# Designing a minibinder against a Hahella TPR repeat protein

The target is FOG: TPR repeat, from Hahella.

Target sequence: MKTFFSRISSLRVGCLALTLLLAACSGAPQKPSNNGGATGGADLSQVPEGARNQYAAALRDQKARNFGSALKKFQTVSEDYPQLSGPYINMGIIYMNTDAPDQAQAMFEKAVSVNGLNPEGYTLLGYLARRQGKFTEAEEYYRKAIAVDGSYAPARLNLGITYDLYMGKLKEALEQYQIYQSLQAQPDDEVNRWIVDLQSRLQ

Starting binder sequence: MSAEERRRFVEEFLDLFDDLPDWQKEELRKRAAEAESNRQLLYLVERFLRMRGDGPGRKMLKIVEEWVEGE

Folding the sequences together gives this model.
């Protein structure tokens, strides 16, 4: 126990800073590819080169933490090409990272309005609701993501953990973890341990 | 560890996170209080760190995994 905390305590300051930036990008469903993954609206390959270049520049600014510049570029692309869901997804992620959850919500809602067949937007809405303690709302959004694409593993995992950690619905969590594992090319060892743990507790 | 030692662990663990509101800390305390063994507590910690998915969270997760293997 003491050795555990001595190794972990050195991460404390970095954890706070990285959590605000990376939780939206890496703790949500794995960063969906907004370039090729933003289907159901306009395909980026059908957008003029200048707009694609501006979108790529916005992504570089976002990665560099130049959020003001990134937002301006995403806004311009979204105004010129309102059927692209990618700009809305990324603006929403920036707003989550800058403690603007109402603006993040609006952007993710716009993204799913533009592309209702992409589970990424629904999963991000679920993630945002969970961060605000709105667990029933998070469940509804994750279920919408699953209804759109039942093989979208990030929605399964996020729903399972939400049931497990925050809603006390252990049977439902177990079911989602088992489905998540069925979607993996190789079993996820962490999730296998969680399945065994839940099975033991539910007997 | 004893149940009191597990409660102390949880408080020290939650203190590592400056971005957790009180309601989220209380929910995790409730879940941790249900743990009947050190292994159950460590698996709960794994779920929490997996949900965060940030860089420090991934480093912490590796340390937790090594610790679970030692249990």
């Amino acid at each position: 126990m003491k050795t555990f905390f001595s190794r972990i305590s050195s991460l404390r300051v970095g954890c706070l800073a990285l959590t605000l930036l990376l939780a939206a990008c890496s703790g949500a469903p794995q960063k969906p590819s907004n370039n090729g993954g933003a289907t159901g609206g306009a395909d980026l390959s059908q957008v003029p080169e200048g707009a694609r270049n501006q979108y790529a520049a916005a992504l570089r600014d976002q990665k560099a933490r130049n959020f003001g510049s990134a937002l301006k570029k995403f806004q311009t692309v979204s105004e010129d090409y309102p059927q692209l869901s990618g700009p809305y997804i990324n603006m929403g992620i920036i707003y989550m990272n800058t403690d603007a959850p109402d603006q993040a919500q609006a952007m993710f809602e716009k993204a799913v309005s533009v592309n209702g067949l992409n589970p990424e937007g629904y999963t991000l809405l679920g993630y945002l609701a969970r961060r605000q303690g709105k667990f029933t709302e998070a469940e509804e959004y994750y279920r919408k993501a699953i209804a759109v694409d039942g093989s979208y593993a990030p929605a399964r995992l996020n729903l399972g953990i939400t049931y497990d950690l925050y809603m006390g619905k252990l049977k439902e969590a177990l079911e989602q973890y088992q489905i998540y594992q069925s979607l993996q090319a190789q079993p996820d060892d962490e999730v296998n341990r969680w399945i065994v743990d839940l099975q033991s507790r539910l007997q | 560890m004893s149940a009191e030692e597990r409660r102390r662990f949880v408080e020290e663990f939650l203190d590592l996170f400056d971005d957790l509101p009180d309601w989220q800390k209380e929910e995790l305390r409730k879940r941790a209080a249900e743990a009947e063994s050190n292994r159950q507590l460590l698996y709960l910690v794994e779920r929490f760190l997996r949900m965060r998915g940030d860089g420090p969270g991934r480093k912490m997760l590796k340390i937790v995994e090594e610790w679970v293997e030692g249990e």

Every structure and every effect on binding described here is a computer model's prediction about the interface, not a measurement.

1. The first step is Y43R/M51L/I63D. Binder Tyr43 rests against target Arg193 and Asp197, binder Met51 against target Arg130 and Ile161, and binder Ile63 against target Phe4, Arg7 and Ile8. The prediction for this set: affinity-reducing. The starting design stays. The variant cannot be placed reliably on the target, so neither new contacts nor a single culprit can be identified.

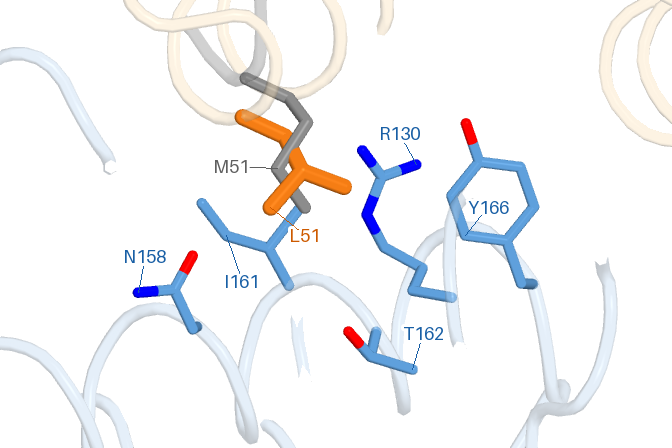
M51L near target Arg130, Ile161 and Tyr166, with the old side chain gray, the new one orange and target residues blue. Each close-up shows one of several predicted models, with close polar atoms joined by dashes; the text counts only contacts that most of the models share.

2. The change is E27I, in the binder's second helix, where Glu27 only grazes target Tyr166. Predicted effect on the binder's hold: much tighter. This becomes the best design so far. Ile27 packs against target Phe135 and Tyr166, probably because a branched hydrocarbon suits these aromatic rings better than a carboxylate, which is costly to remove from water. Elsewhere, binder Tyr43 gains contact with target Trp194, while binder Arg31 loses its hydrogen bond to the backbone of target Asp164.

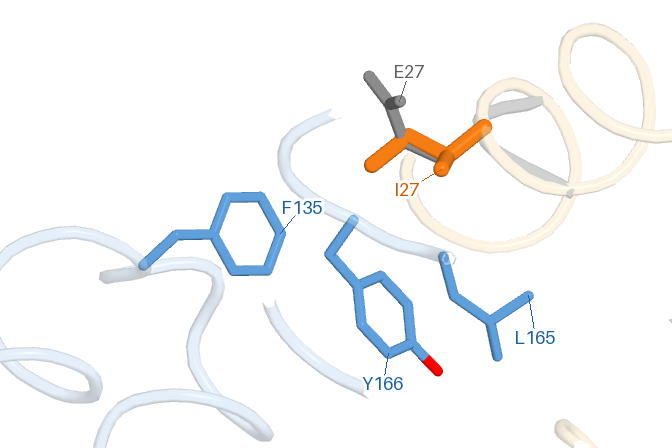
E27I beside target Phe135, Leu165 and Tyr166.

3. Next comes R47W/D54M. Binder Arg47, in the third helix, forms salt bridges with target Asp164 and Asp197 and lies against Trp194; binder Asp54, in a loop, touches target Ala17, Leu20 and Leu21. With this pair, predicted binding suffers badly, and both substitutions are dropped. No dependable bound structure emerges. Tryptophan cannot replace arginine's salt bridges, a plausible cause, although D54M may contribute.

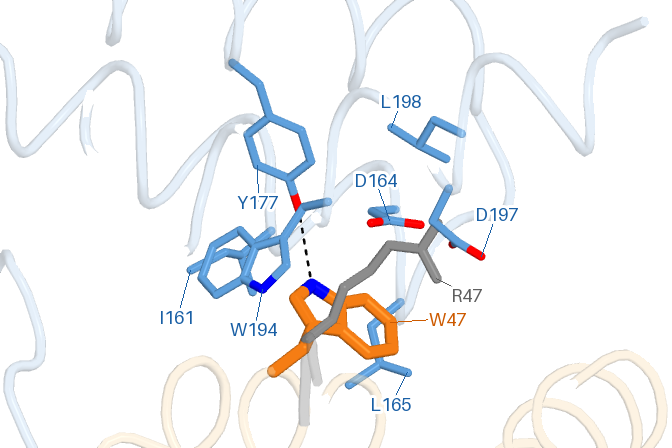
R47W among target Asp164, Leu165, Trp194 and Asp197.

4. In F17Y/D54G/V64L, binder Phe17 starts against target Val13, binder Asp54 against target Ala17, Leu20 and Leu21, and binder Val64 against target Phe4. I'd call this set a predicted winner for binding, and it is carried forward. The binder shifts: its Tyr17 has no consistent partner, and its Gly54 and Leu64 merely brush target Gln30 and Phe4, respectively. These contacts do not explain the gain. Removing a charge from nonpolar surroundings may help, as may a new backbone hydrogen bond between binder Glu12 and target Arg12.

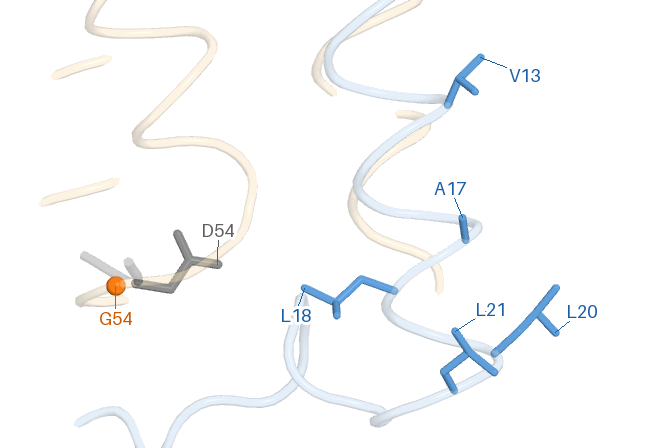
D54G near target Ala17, Leu20 and Leu21.

5. This step tries M51A/I63E. Binder Met51, in the third helix, contacts target Tyr127, Arg130, Asn158 and Ile161, with a backbone hydrogen bond to Tyr127. Binder Ile63, in the fourth, contacts target Phe4, Arg7, Ile8 and Leu11. The variant is predicted to bind better and is kept. In a shifted pose, Ala51 makes a backbone hydrogen bond to target Arg130, and Glu63 meets target Thr3 and Phe5. Binder Gln40 gains a hydrogen bond to target Asp197, and binder Phe48 reaches target Leu165. A smaller residue at 51 may let the third helix settle more favorably, but neither substitution is tested alone.

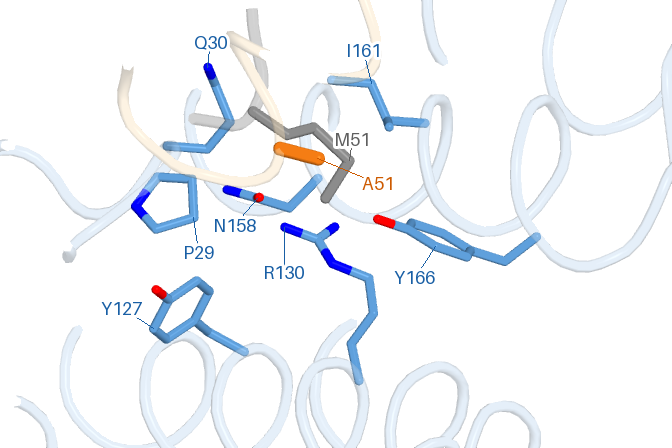
M51A beside target Tyr127, Arg130, Asn158 and Ile161.

6. R8F/A51W replaces binder Arg8, which skims target Phe4, and binder Ala51, with its backbone hydrogen bond to target Arg130. As a variant of the best design so far, it is a much weaker predicted binder and is discarded. Phe8 finds no lasting contact, while Trp51 presses against target Ala28, Pro29, Tyr127 and Asn158. The binder moves, and its Gln40 loses the bond to target Asp197. Bulk at 51 is the likelier cause, though unproven: touching more residues need not mean fitting better.

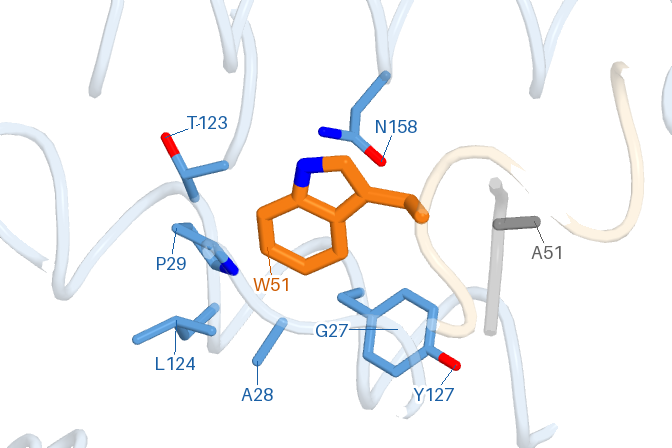
A51W among target Ala28, Pro29, Tyr127 and Asn158.

7. The substitutions are R8K/E46R/G70P. Binder Arg8 skims target Phe4, and binder Gly70 has no regular partner. Binder Glu46, although near target Glu190, forms a salt bridge with target Arg193 and a hydrogen bond with Trp194. The prediction for this set: strongly affinity-reducing, so none is kept. The pose changes, and Arg46 loses both bonds, touching target Glu190 but facing the positive Arg193. Lys8 and Pro70 make no stable contact. The charge reversal probably hurts, though proline could also disturb the end of the fourth helix.

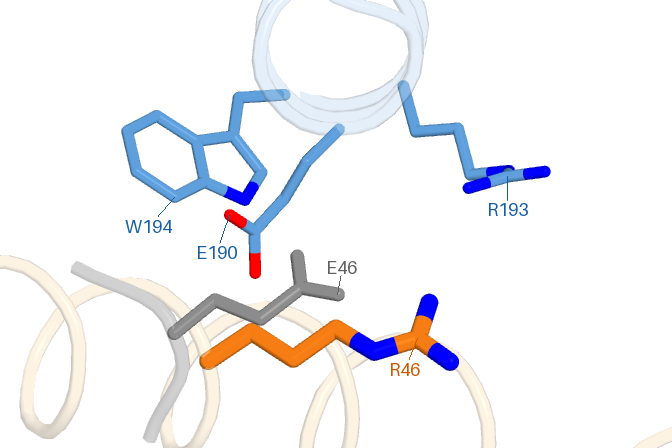
E46R beside target Glu190, Arg193 and Trp194.

8. The change is Q24E, in the second helix, where binder Gln24 scarcely reaches target Tyr166. Predicted effect on the binder's hold: tighter. It joins the best design so far. Glu24 both packs against target Tyr166 and hydrogen-bonds to it, and binder Leu28 gains contact with target Leu165. Glutamate has about the same reach as glutamine, but its carboxylate is probably a better acceptor for the tyrosine hydroxyl.

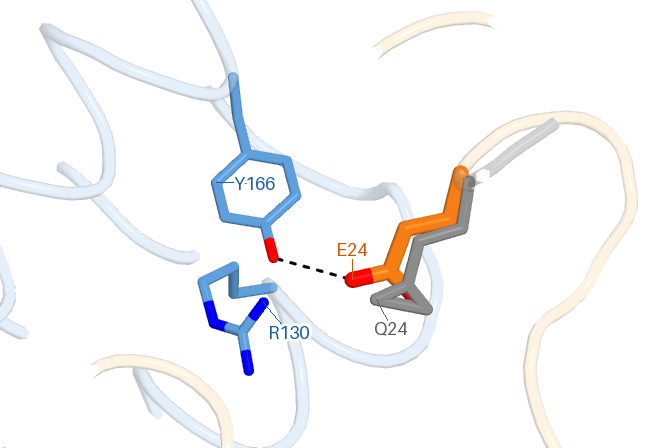
Q24E near target Arg130 and Tyr166.

9. F48V/E65R alters binder Phe48, which leans on target Leu165, and binder Glu65, which sits near the like-charged target Glu190. Here predicted binding is essentially unaffected, and the pair is not adopted. Arg65 forms a salt bridge with target Glu190 but also approaches the positive Arg193. Val48 hardly reaches target Leu165, and binder Leu28 loses its contact there. Gains and losses may cancel.

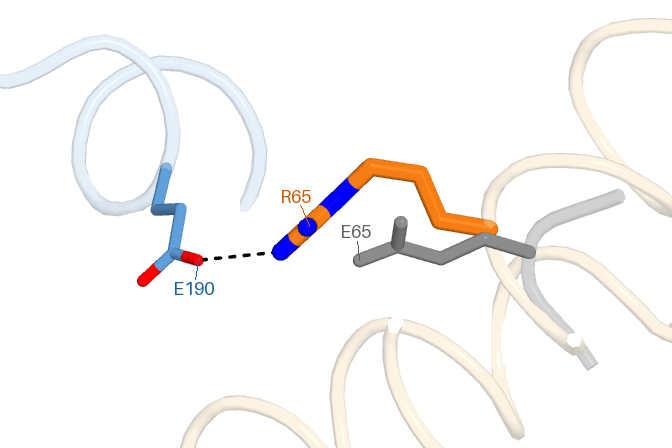
E65R beside target Glu190.

10. K59E/E65R combines the same reversal near target Glu190 with one at binder Lys59, which has no consistent target contact. I'd call this pair neutral for predicted binding, so the design stays as it is. The pose shifts, Glu59 remains unengaged, and Arg65 again pairs with target Glu190 while nearing Arg193. With opposite target charges so close together, either charge at binder position 65 probably meets some repulsion.

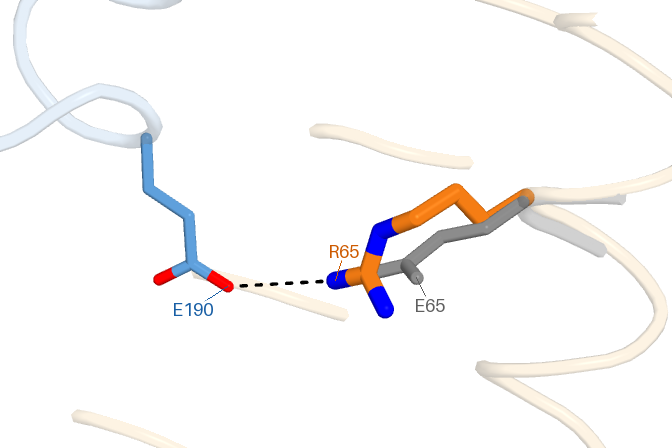
E65R near target Glu190, with the old binder laid onto the new pose.

11. E24M replaces the binder glutamate that touches and hydrogen-bonds to target Tyr166. The variant is predicted to bind worse, so Glu24 stays. Met24 only brushes target Arg131 and Tyr166, and as the binder shifts, its Met1 loses target Phe4, Phe5 and Ile8. This suggests that position 24 needs a good hydrogen-bond acceptor more than a flexible nonpolar chain.

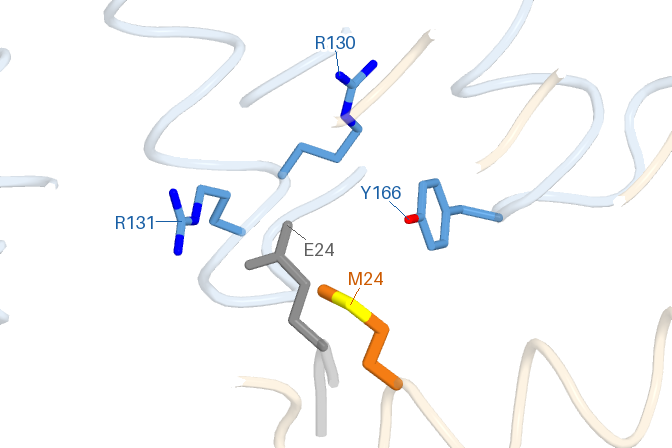
E24M near target Arg130, Arg131 and Tyr166.

12. L28Y changes a second-helix binder residue that rests on target Leu165. As a variant of the best design so far, it is predicted to be about equally effective and is not retained. Tyr28 keeps that contact and adds packing and a hydrogen bond with target Tyr166, but binder Phe48 loses target Leu165. The larger ring may simply trade one interaction for another.

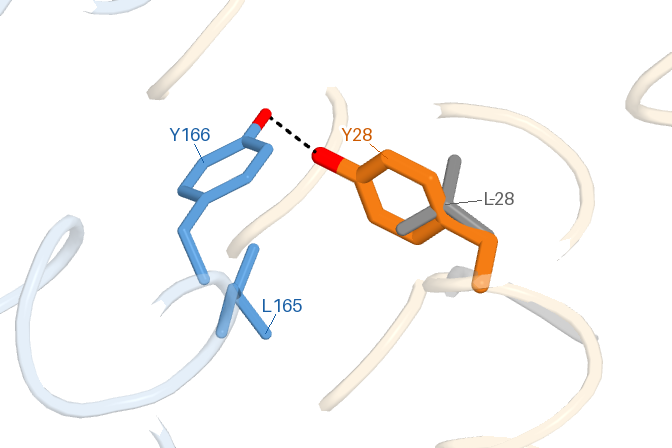
L28Y beside target Leu165 and Tyr166.

13. R8E reverses the charge of binder Arg8, in the first helix, which now lies against target Phe4. The prediction for this substitution: affinity-neutral. Arg8 stays. Glu8 touches the same ring, although binder Met60 no longer does. The contact probably uses the side chain's carbon stem, making the charge at its tip unimportant.

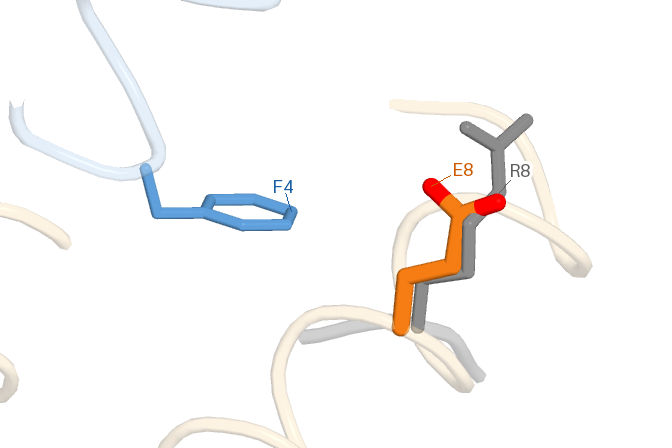
R8E beside target Phe4.

14. The change is E24D/R50K/E63D. Binder Glu24 hydrogen-bonds to target Tyr166, and binder Glu63 touches target Thr3 and Phe5. Binder Arg50 forms salt bridges with target Asp188 and Glu190, lies on Trp194 and hydrogen-bonds to the Gly27 backbone. Predicted effect on the binder's hold: looser, so the set is dropped. In the altered pose, Lys50 keeps the salt bridges and Trp194 contact and adds target Leu157 and Ile161, but loses the backbone bond. Asp24 scarcely reaches target Tyr166, and Asp63 loses its partners. Every charge is preserved, so shorter reach is a likely explanation, though no one substitution can be blamed.

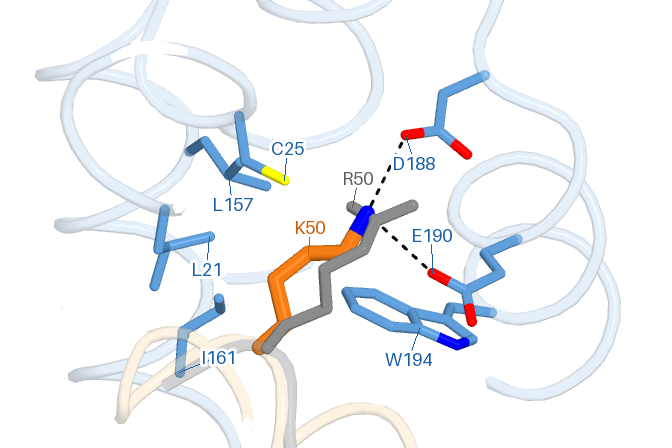
R50K near target Asp188, Glu190 and Trp194, with the old binder laid onto the new pose.

15. K59E is now tried alone, at a fourth-helix binder position with no lasting target contact. On this substitution, predicted binding is about unchanged, and Lys59 stays. Glu59 finds no partner either, which is probably why its charge matters little.

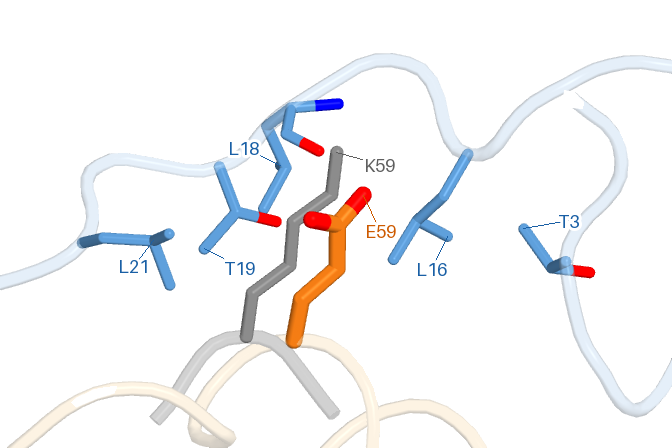
K59E with target Thr3, Leu16, Leu18, Thr19 and Leu21.

16. G55E/K59E/K62E changes binder Gly55, in a loop, and two fourth-helix lysines, none consistently touching the target. I'd call this set a predicted loser for binding, and it is set aside. Glu55 meets target Thr19, Glu59 grazes target Leu11, and Glu62 stays free. The binder shifts, and its Glu12 loses a salt bridge with target Arg7. Since K59E alone is neutral, losing the flexible glycine or accumulating negative charge may be responsible.

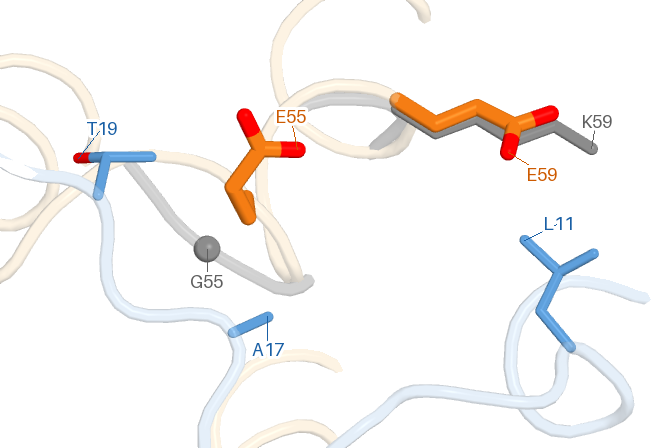
G55E and K59E near target Leu11, Ala17 and Thr19, with the old binder laid onto the new pose.

The best design overall comes from step 8 and carries F17Y/Q24E/E27I/M51A/D54G/I63E/V64L. It is predicted to bind far better than the start, with a confidently modelled interface.

Final binder sequence: MSAEERRRFVEEFLDLYDDLPDWEKEILRKRAAEAESNRQLLYLVERFLRARGGGPGRKMLKELEEWVEGE

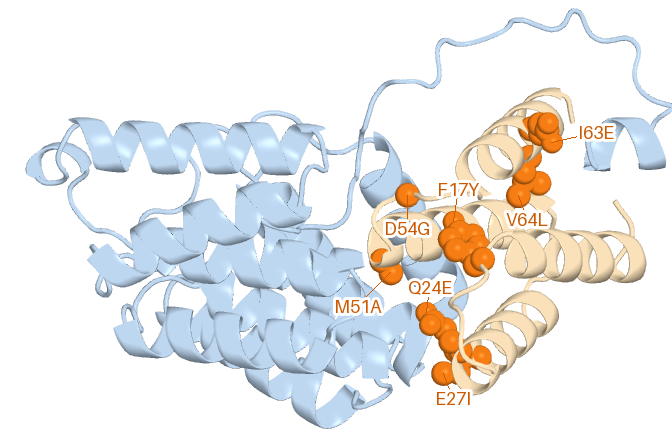
The final complex, with the target pale blue, the binder pale orange and the side chains that differ from the start as orange spheres.

The predictions favor a second helix that covers target Phe135, Leu165 and Tyr166 with binder Trp23, Ile27 and Leu28. The clearest evidence, from single substitutions, supports a nonpolar side chain at binder position 27 and an acceptor with glutamate's reach at 24.

On the third helix, they favor matched charges around target Trp194: binder Glu46 with target Arg193, binder Arg47 with target Asp164, and binder Arg50 with target Asp188 and Glu190. A small residue seems to suit binder position 51. These preferences are less certain because they come from combined substitutions. The first and fourth helices add packing around target Phe4 and Phe5, and charge reversals at binder positions 8, 59 and 65 make little predicted difference.

The changes to avoid in the binder appear to be methionine at 24, a positive charge at 46, tryptophan at 47 or 51, shortening 24, 50 and 63 together, and crowding glutamates into 55, 59 and 62.